# A Minibinder at the Phenylalanine Loop of a DUF1499 Protein

The target is a bacterial protein containing a DUF1499 domain.

Target sequence: MSPVPTKLGVFFGYFKPCPDTPNCVSSQATRAGQKIDPISFAGVDRAIAYQVLSEVIAEMPRAEVLVSRIDYIHVEFRSFVFGFLDDTEFALNDTAGRIEVRSASRLGKGDGGTNRKRVEEIRTKFNAKINDLLKR

Its site includes a hydrophobic loop, Phe80, Val81 and Phe82, between strand residues Ser79 and Gly83 to Asp86. Nearby lie Arg62, Ser105, a glycine-rich loop from Gly108 to Gly112, and a helix bearing Lys117 and Glu121.

The binder is a 64-residue miniprotein with no reliably modelled pose at the outset.

Starting sequence: QNYGVVYVRGKEIANAKFIFALLYGSEDKEDVKEVFLKYLKIDLSEEEAEEALDETIRMRENNQ

Predicted starting complex, target first:
């Protein structure tokens, strides 16, 4: 099992930059191939957004939460067949009403689009749960 | 890294090199489902088959 990369986390509002490989996406990246939208929770309390995000993660297979705080979550995902390890990080920015995200593979250069697909799956499930909570 | 074993639903079922060899050249989920059903007697869900296909593509990209 690959070791957890050093220097993951959020520092002064920023994740570790993506390396020059296609197996990393970040809402803070400037390269188009690595750029991904943050997850919005505008109009929703950050504590609620944190709870909903935590529920989404708990429903996903082969996810291990390594760090969980109201402002930062680090999840390790293990792939189904070959056991590839990916790290997905969330920084919940209360002022901006958005969750910055970074998702990157520990090894190799390509990921077949897995990190982007995983973040979009999480966004979809998160939005669905938020919408359910906001029903009248 | 590759771990040398494959786990399905938490159970060890085969070695990774063997599974990769069987999946090499798979182009869609139906190819992946057929391999798992024929050689491992496991009926993958659509989500499981999609994940396995993505992993096979990832293995080919990394030439490992």
């Amino acid at each position: 099992m690959s070791p957890v990369p050093t220097k993951l986390g959020v520092f002064f509002g920023y994740f570790k930059p993506c390396p020059d490989t296609p197996n990393c996406v970040s809402s803070q990246a400037t390269r188009a191939g690595q750029k991904i939208d943050p997850i919005s929770f505008a109009g929703v309390d950050r504590a609620i957004a944190y709870q909903v995000l935590s529920e989404v993660i708990a429903e996903m297979p082969r996810a291990e939460v390594l760090v969980s705080r109201i402002d930062y979550i680090h999840v390790e995902f293990r792939s189904f067949v070959f056991g590839f390890l990916d790290d997905t990080e969330f920084a919940l920015n209360d002022t901006a009403g958005r969750i910055e995200v970074r998702s990157a593979s520990r090894l190799g250069k390509g990921d077949g689009g897995t990190n982007r697909k995983r973040v979009e799956e999480i966004r979809t499930k998160f939005n669905a749960k938020i919408n359910d909570l906001l029903k009248r | 890294q590759n771990y040398g074993v494959v786990y399905v639903r938490g159970k060890e079922i085969a070695n990774a090199k063997f599974i990769f060899a069987l999946l090499y050249g798979s182009e869609d989920k139906e190819d992946v489902k057929e391999v798992f059903l024929k050689y491992l007697k496991i009926d993958l869900s659509e989500e499981e088959a999609e994940e396995a296909l993505d992993e096979t593509i990832r293995m080919r990209e990394n030439n490992q």

All structures and effects described here come from computation, not from experiment. Each round makes substitutions in the reference, the best binder design so far.

## Helix 3 and the N-terminal loop

Round 1 tests Y3S+N62K, in the N-terminal loop and helix 3. Without a dependable pose, neither original residue has known contacts. With both substitutions in place, the binder is predicted to bind worse. The pose remains uncertain, leaving no structural explanation.

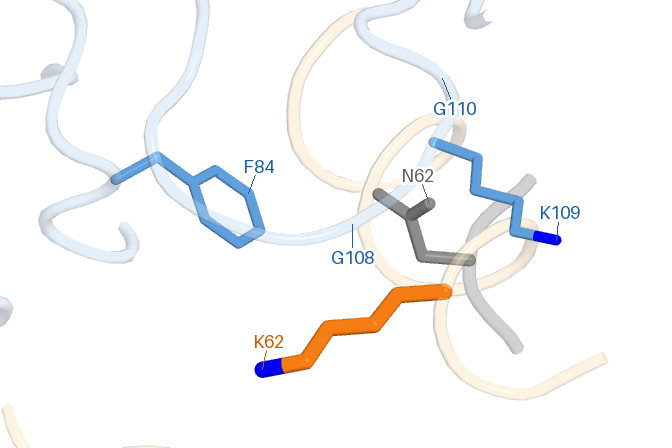
Close-up of N62K with target Phe84 and Gly108 to Gly110, showing the old side chain in gray, the new in orange and target residues in blue. Dashes in these pictures mark polar contacts in a single prediction; the text counts only contacts that most of the models share.

Round 2 tries R58H in helix 3, where the arginine's partners are likewise unknown. With R58H, the binder likely ranks below the reference in predicted binding. No pose emerges, though the shorter, mostly neutral histidine may give up useful reach or charge.

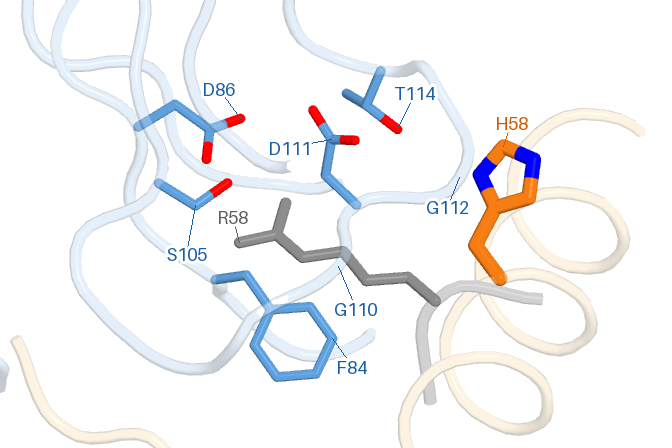
R58H with target Phe84, Asp86, Ser105 and Asp111.

Round 3 applies D54G+R58Q to two charged helix 3 residues, still without assignable contacts. For this variant, we would expect weaker binding than the reference's. Its placement is again unresolved. Lost charges or glycine's tendency to loosen a helix could be responsible.

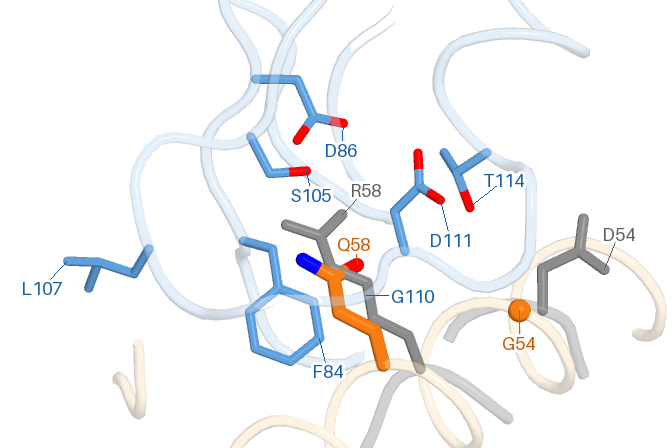
D54G+R58Q with target Phe84, Asp86, Ser105 and Asp111.

Round 4 changes two neighbours in the same unplaced helix, E51D+A52M. In this variant, the modelled association is weaker than in the reference. There are no trustworthy contacts to show whether the shorter acid or the bulkier methionine is at fault.

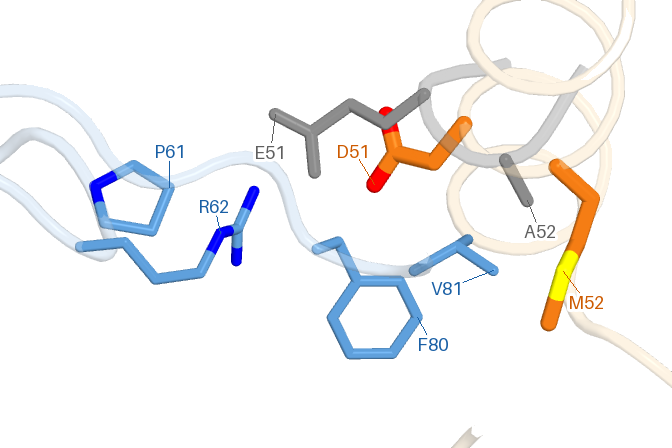
E51D+A52M with target Pro61, Arg62, Phe80 and Val81.

Round 5 shortens another helix 3 acid of unknown contacts, E55D. Against the reference, this variant wins on predicted affinity, and a credible pose appears. Asp55 hydrogen-bonds to target Ser79 and to the backbone of Val81 and Phe82, while packing against those two residues. The shorter side chain probably holds its carboxylate at the right distance to meet the loop's backbone amides. E55D is carried forward.

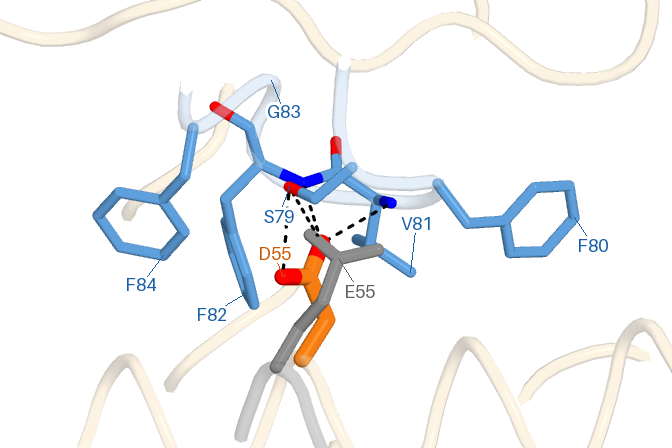
E55D with target Ser79, Phe80, Val81 and Phe82.

## Across the three helices

Round 6 introduces L37R in helix 2, where leucine has no lasting contact with the target. With L37R in place, predicted binding is about the same as for the reference. Arginine also stays clear of the target, which may explain the indifference. Leu37 is retained.

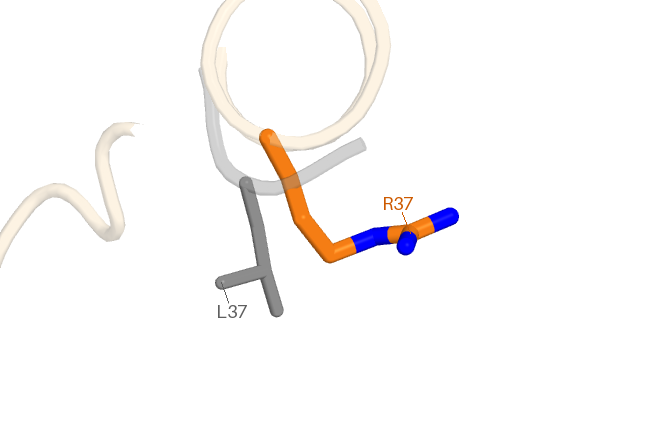
L37R, with no target residue close enough to be drawn.

Round 7 combines I19F+M59I. Ile19 in helix 1 grazes target Val81, and Met59 in helix 3 rests on target Phe82 and Phe84. The altered binder is predicted to bind less well. Both positions keep their partners, and new hydrogen bonds join binder Tyr7 and Asp55 to the backbone of target Val81 and Phe80, respectively. These contacts do not explain the decline, though branched isoleucine may fit less comfortably than flexible methionine.

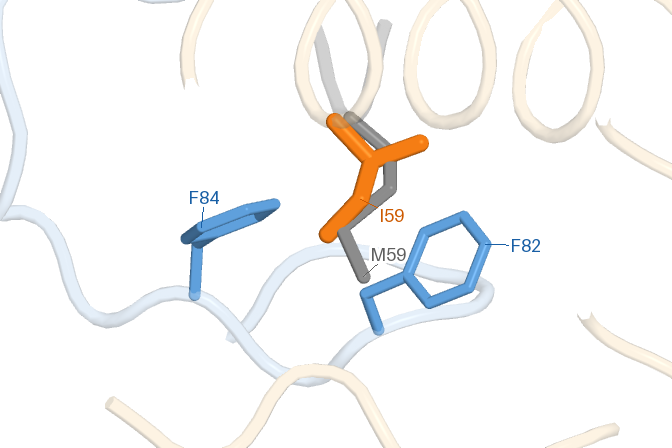
M59I with target Phe82 and Phe84.

Round 8 tests R58I+E61K in helix 3. Arg58 forms a salt bridge with target Asp86, hydrogen-bonds to Ser105 and lies against Phe84 and Asp111. Binder Glu61 hydrogen-bonds to the backbone of target Asp111 and Gly112. With this pair, the binder ranks far below the reference in predicted binding, and the pose is no longer reliable. Isoleucine cannot reproduce arginine's polar network, a likely cause given that each replacement of Arg58 has accompanied a decline. Lys61 may also contribute.

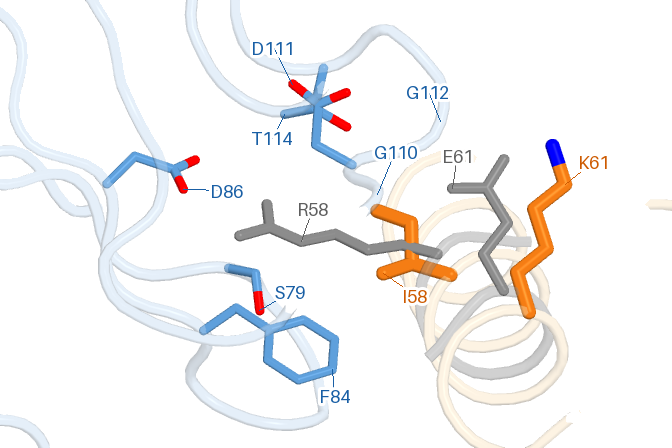
R58I+E61K with target Phe84, Asp86, Asp111 and Gly112.

Round 9 makes F20L in helix 1, where phenylalanine sits against target Phe82. For the F20L variant, expected binding is weaker than the reference's. Leucine still reaches Phe82, and binder Tyr7 gains a backbone hydrogen bond with target Val81. The loss suggests that a broad aromatic ring complements Phe82 better than a smaller aliphatic group.

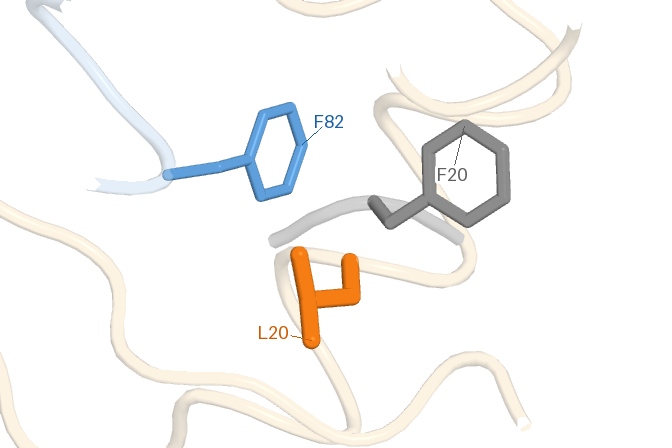
F20L with target Phe82.

## Strand 1 and the Phe80 side

Round 10 pairs Y7W+F20Y. Tyr7 in strand 1 only brushes target Phe80 and Val81, while Phe20 packs against target Phe82. In this variant, the computed association is as strong as in the reference. Trp7 remains marginal and Tyr20 keeps the Phe82 contact, consistent with a preference for a ring at position 20. Neither substitution is kept.

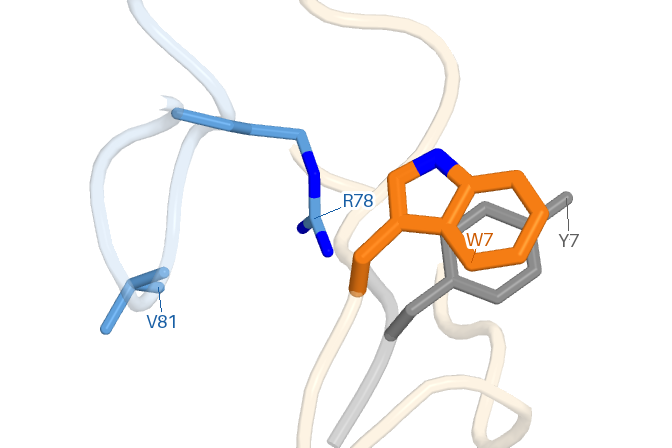
Y7W with target Arg78 and Val81.

Round 11 examines F36L+E51H. Phe36 in helix 2 lightly touches target Val81, and Glu51 lies on target Phe80 while forming a salt bridge with target Arg62. Against the reference, this variant loses on predicted affinity. His51 keeps the packing but not the salt bridge, and Leu36 withdraws from the target. Binder Val6 also loses Val81, although Tyr7 gains contacts with Val81 and Phe82. The broken charge pair is a plausible cause, but the substitutions cannot be separated.

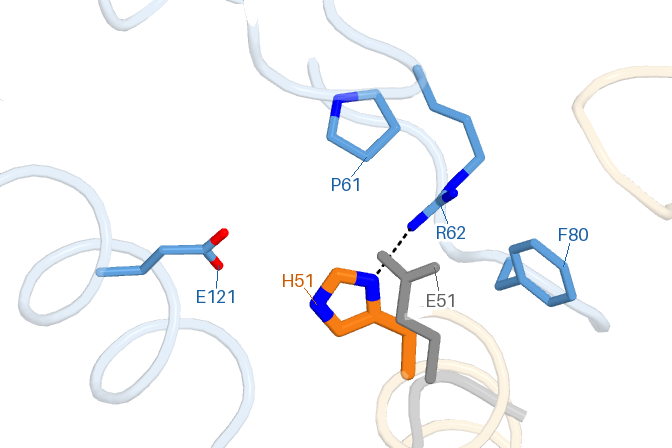
E51H with target Pro61, Arg62, Phe80 and Glu121.

Round 12 makes V8I in strand 1, where valine contacts target Phe80. With V8I in place, predicted binding is stronger than for the reference. Isoleucine reaches both Phe80 and Val81. Its extra carbon seems to extend the hydrophobic contact while preserving the beta branching that suits a strand. V8I joins the reference.

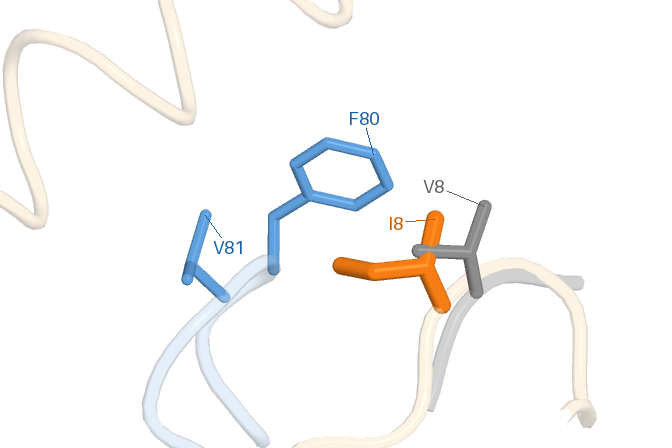
V8I with target Phe80 and Val81.

## The Phe84 side and the flanks

Round 13 tests Y3F+E61I. Tyr3 has no persistent target contact. Glu61 touches target Gly110 and hydrogen-bonds to the backbone of Asp111 and Gly112, but sits near Asp111's negative charge. With both substitutions, the binder is predicted to bind better. Phe3 settles on target Phe84, and Ile61 keeps the Gly110 contact while shedding both the hydrogen bonds and the like charge. Binder Asn62 now packs against target Gly108, and the backbone of binder Gln64 hydrogen-bonds to target Lys109. Aromatic packing, relief of repulsion or both may account for the gain. Both substitutions are carried forward.

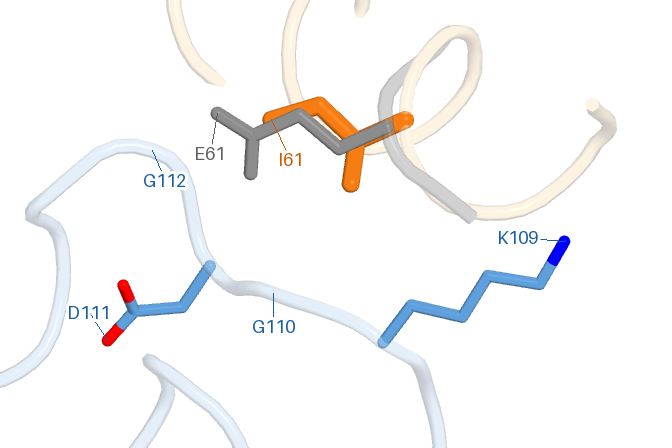
E61I with target Lys109, Gly110, Asp111 and Gly112.

Round 14 applies I8L+M59R. Ile8 spans target Phe80 and Val81, and Met59 covers target Phe82 and Phe84. With this pair, the binder falls far below the reference in predicted binding. Leu8 reaches only Phe80, binder Val6 loses Phe82, and the Gln64 hydrogen bond disappears. Arg59 still meets both rings, but placing a charge on this hydrophobic patch is probably costly. The blame cannot be apportioned.

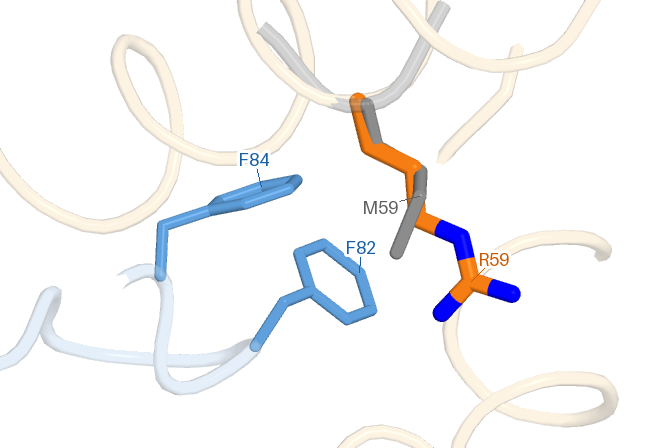
M59R with target Phe82 and Phe84.

Round 15 combines I19V+Y39K. In the current reference, Ile19 packs against target Phe82, while Tyr39 in helix 2 makes no regular target contact. For this variant, we would expect stronger binding than the reference's. Val19 retains Phe82 and Lys39 stays off the target, so the contacts leave the gain unexplained. Both substitutions enter the reference.

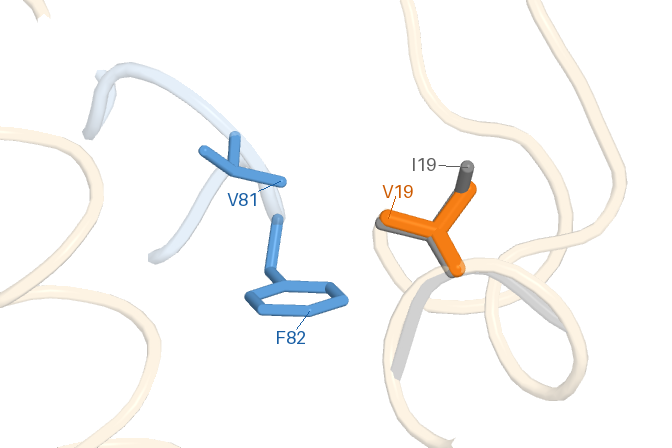
I19V with target Val81 and Phe82.

Round 16 reverses a helix 3 charge with E47K, where Glu47 lies close to the similarly charged target Glu121. In the E47K variant, the modelled association is as strong as in the reference. Lys47 forms a salt bridge with Glu121, but at the edge of the site, water may screen attraction and repulsion alike. Glu47 stays.

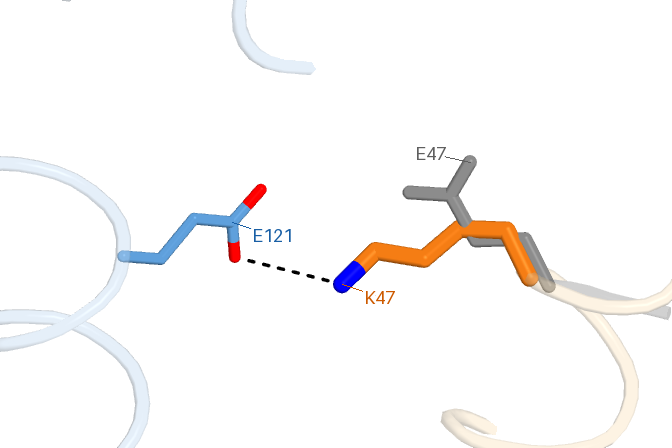
E47K with target Glu121.

## What this target wants

The best design comes from round 15 and carries Y3F+V8I+I19V+Y39K+E55D+E61I. It ranks far above the start in predicted binding and has a confidently modelled interface.

Final sequence: QNFGVVYIRGKEIANAKFVFALLYGSEDKEDVKEVFLKKLKIDLSEEEAEEALDDTIRMRINNQ

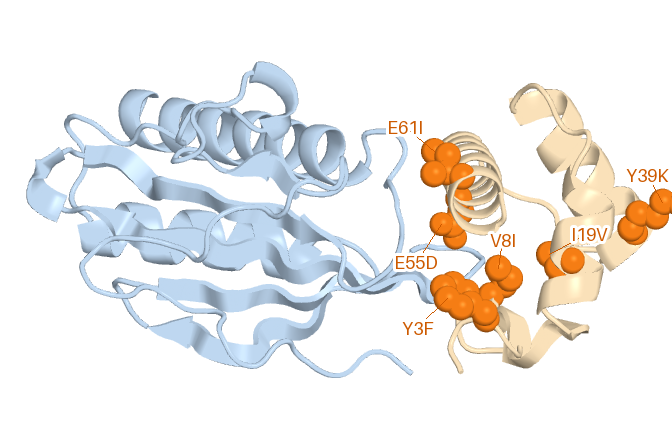
The final complex, with the target in pale blue, the binder in pale orange and side chains that differ from the start as orange spheres.

The predictions favor a polar anchor surrounded by hydrophobic packing. Binder position 55 calls for aspartate, rather than glutamate, to engage target Ser79 and the loop backbone. Position 58 suits arginine, which reaches target Asp86 and Ser105. Binder Glu51 pairs with target Arg62, and binder Glu50 and Asp54 with target Lys117, though none of these three acids is tested alone.

Around the anchor, the models favor isoleucine at binder position 8 for target Phe80 and Val81, an aromatic ring at 20 for Phe82, and methionine at 59 for Phe82 and Phe84. Binder Phe3, Val6 and Val19 add to this nonpolar cover, while Ile61 and Asn62 meet the glycine-rich loop.

The predictions argue against replacing Arg58, shrinking position 20 to leucine and, less certainly, putting a charge at 59 or removing the acid at 51. An added hydrogen bond or peripheral salt bridge does not by itself ensure better predicted binding.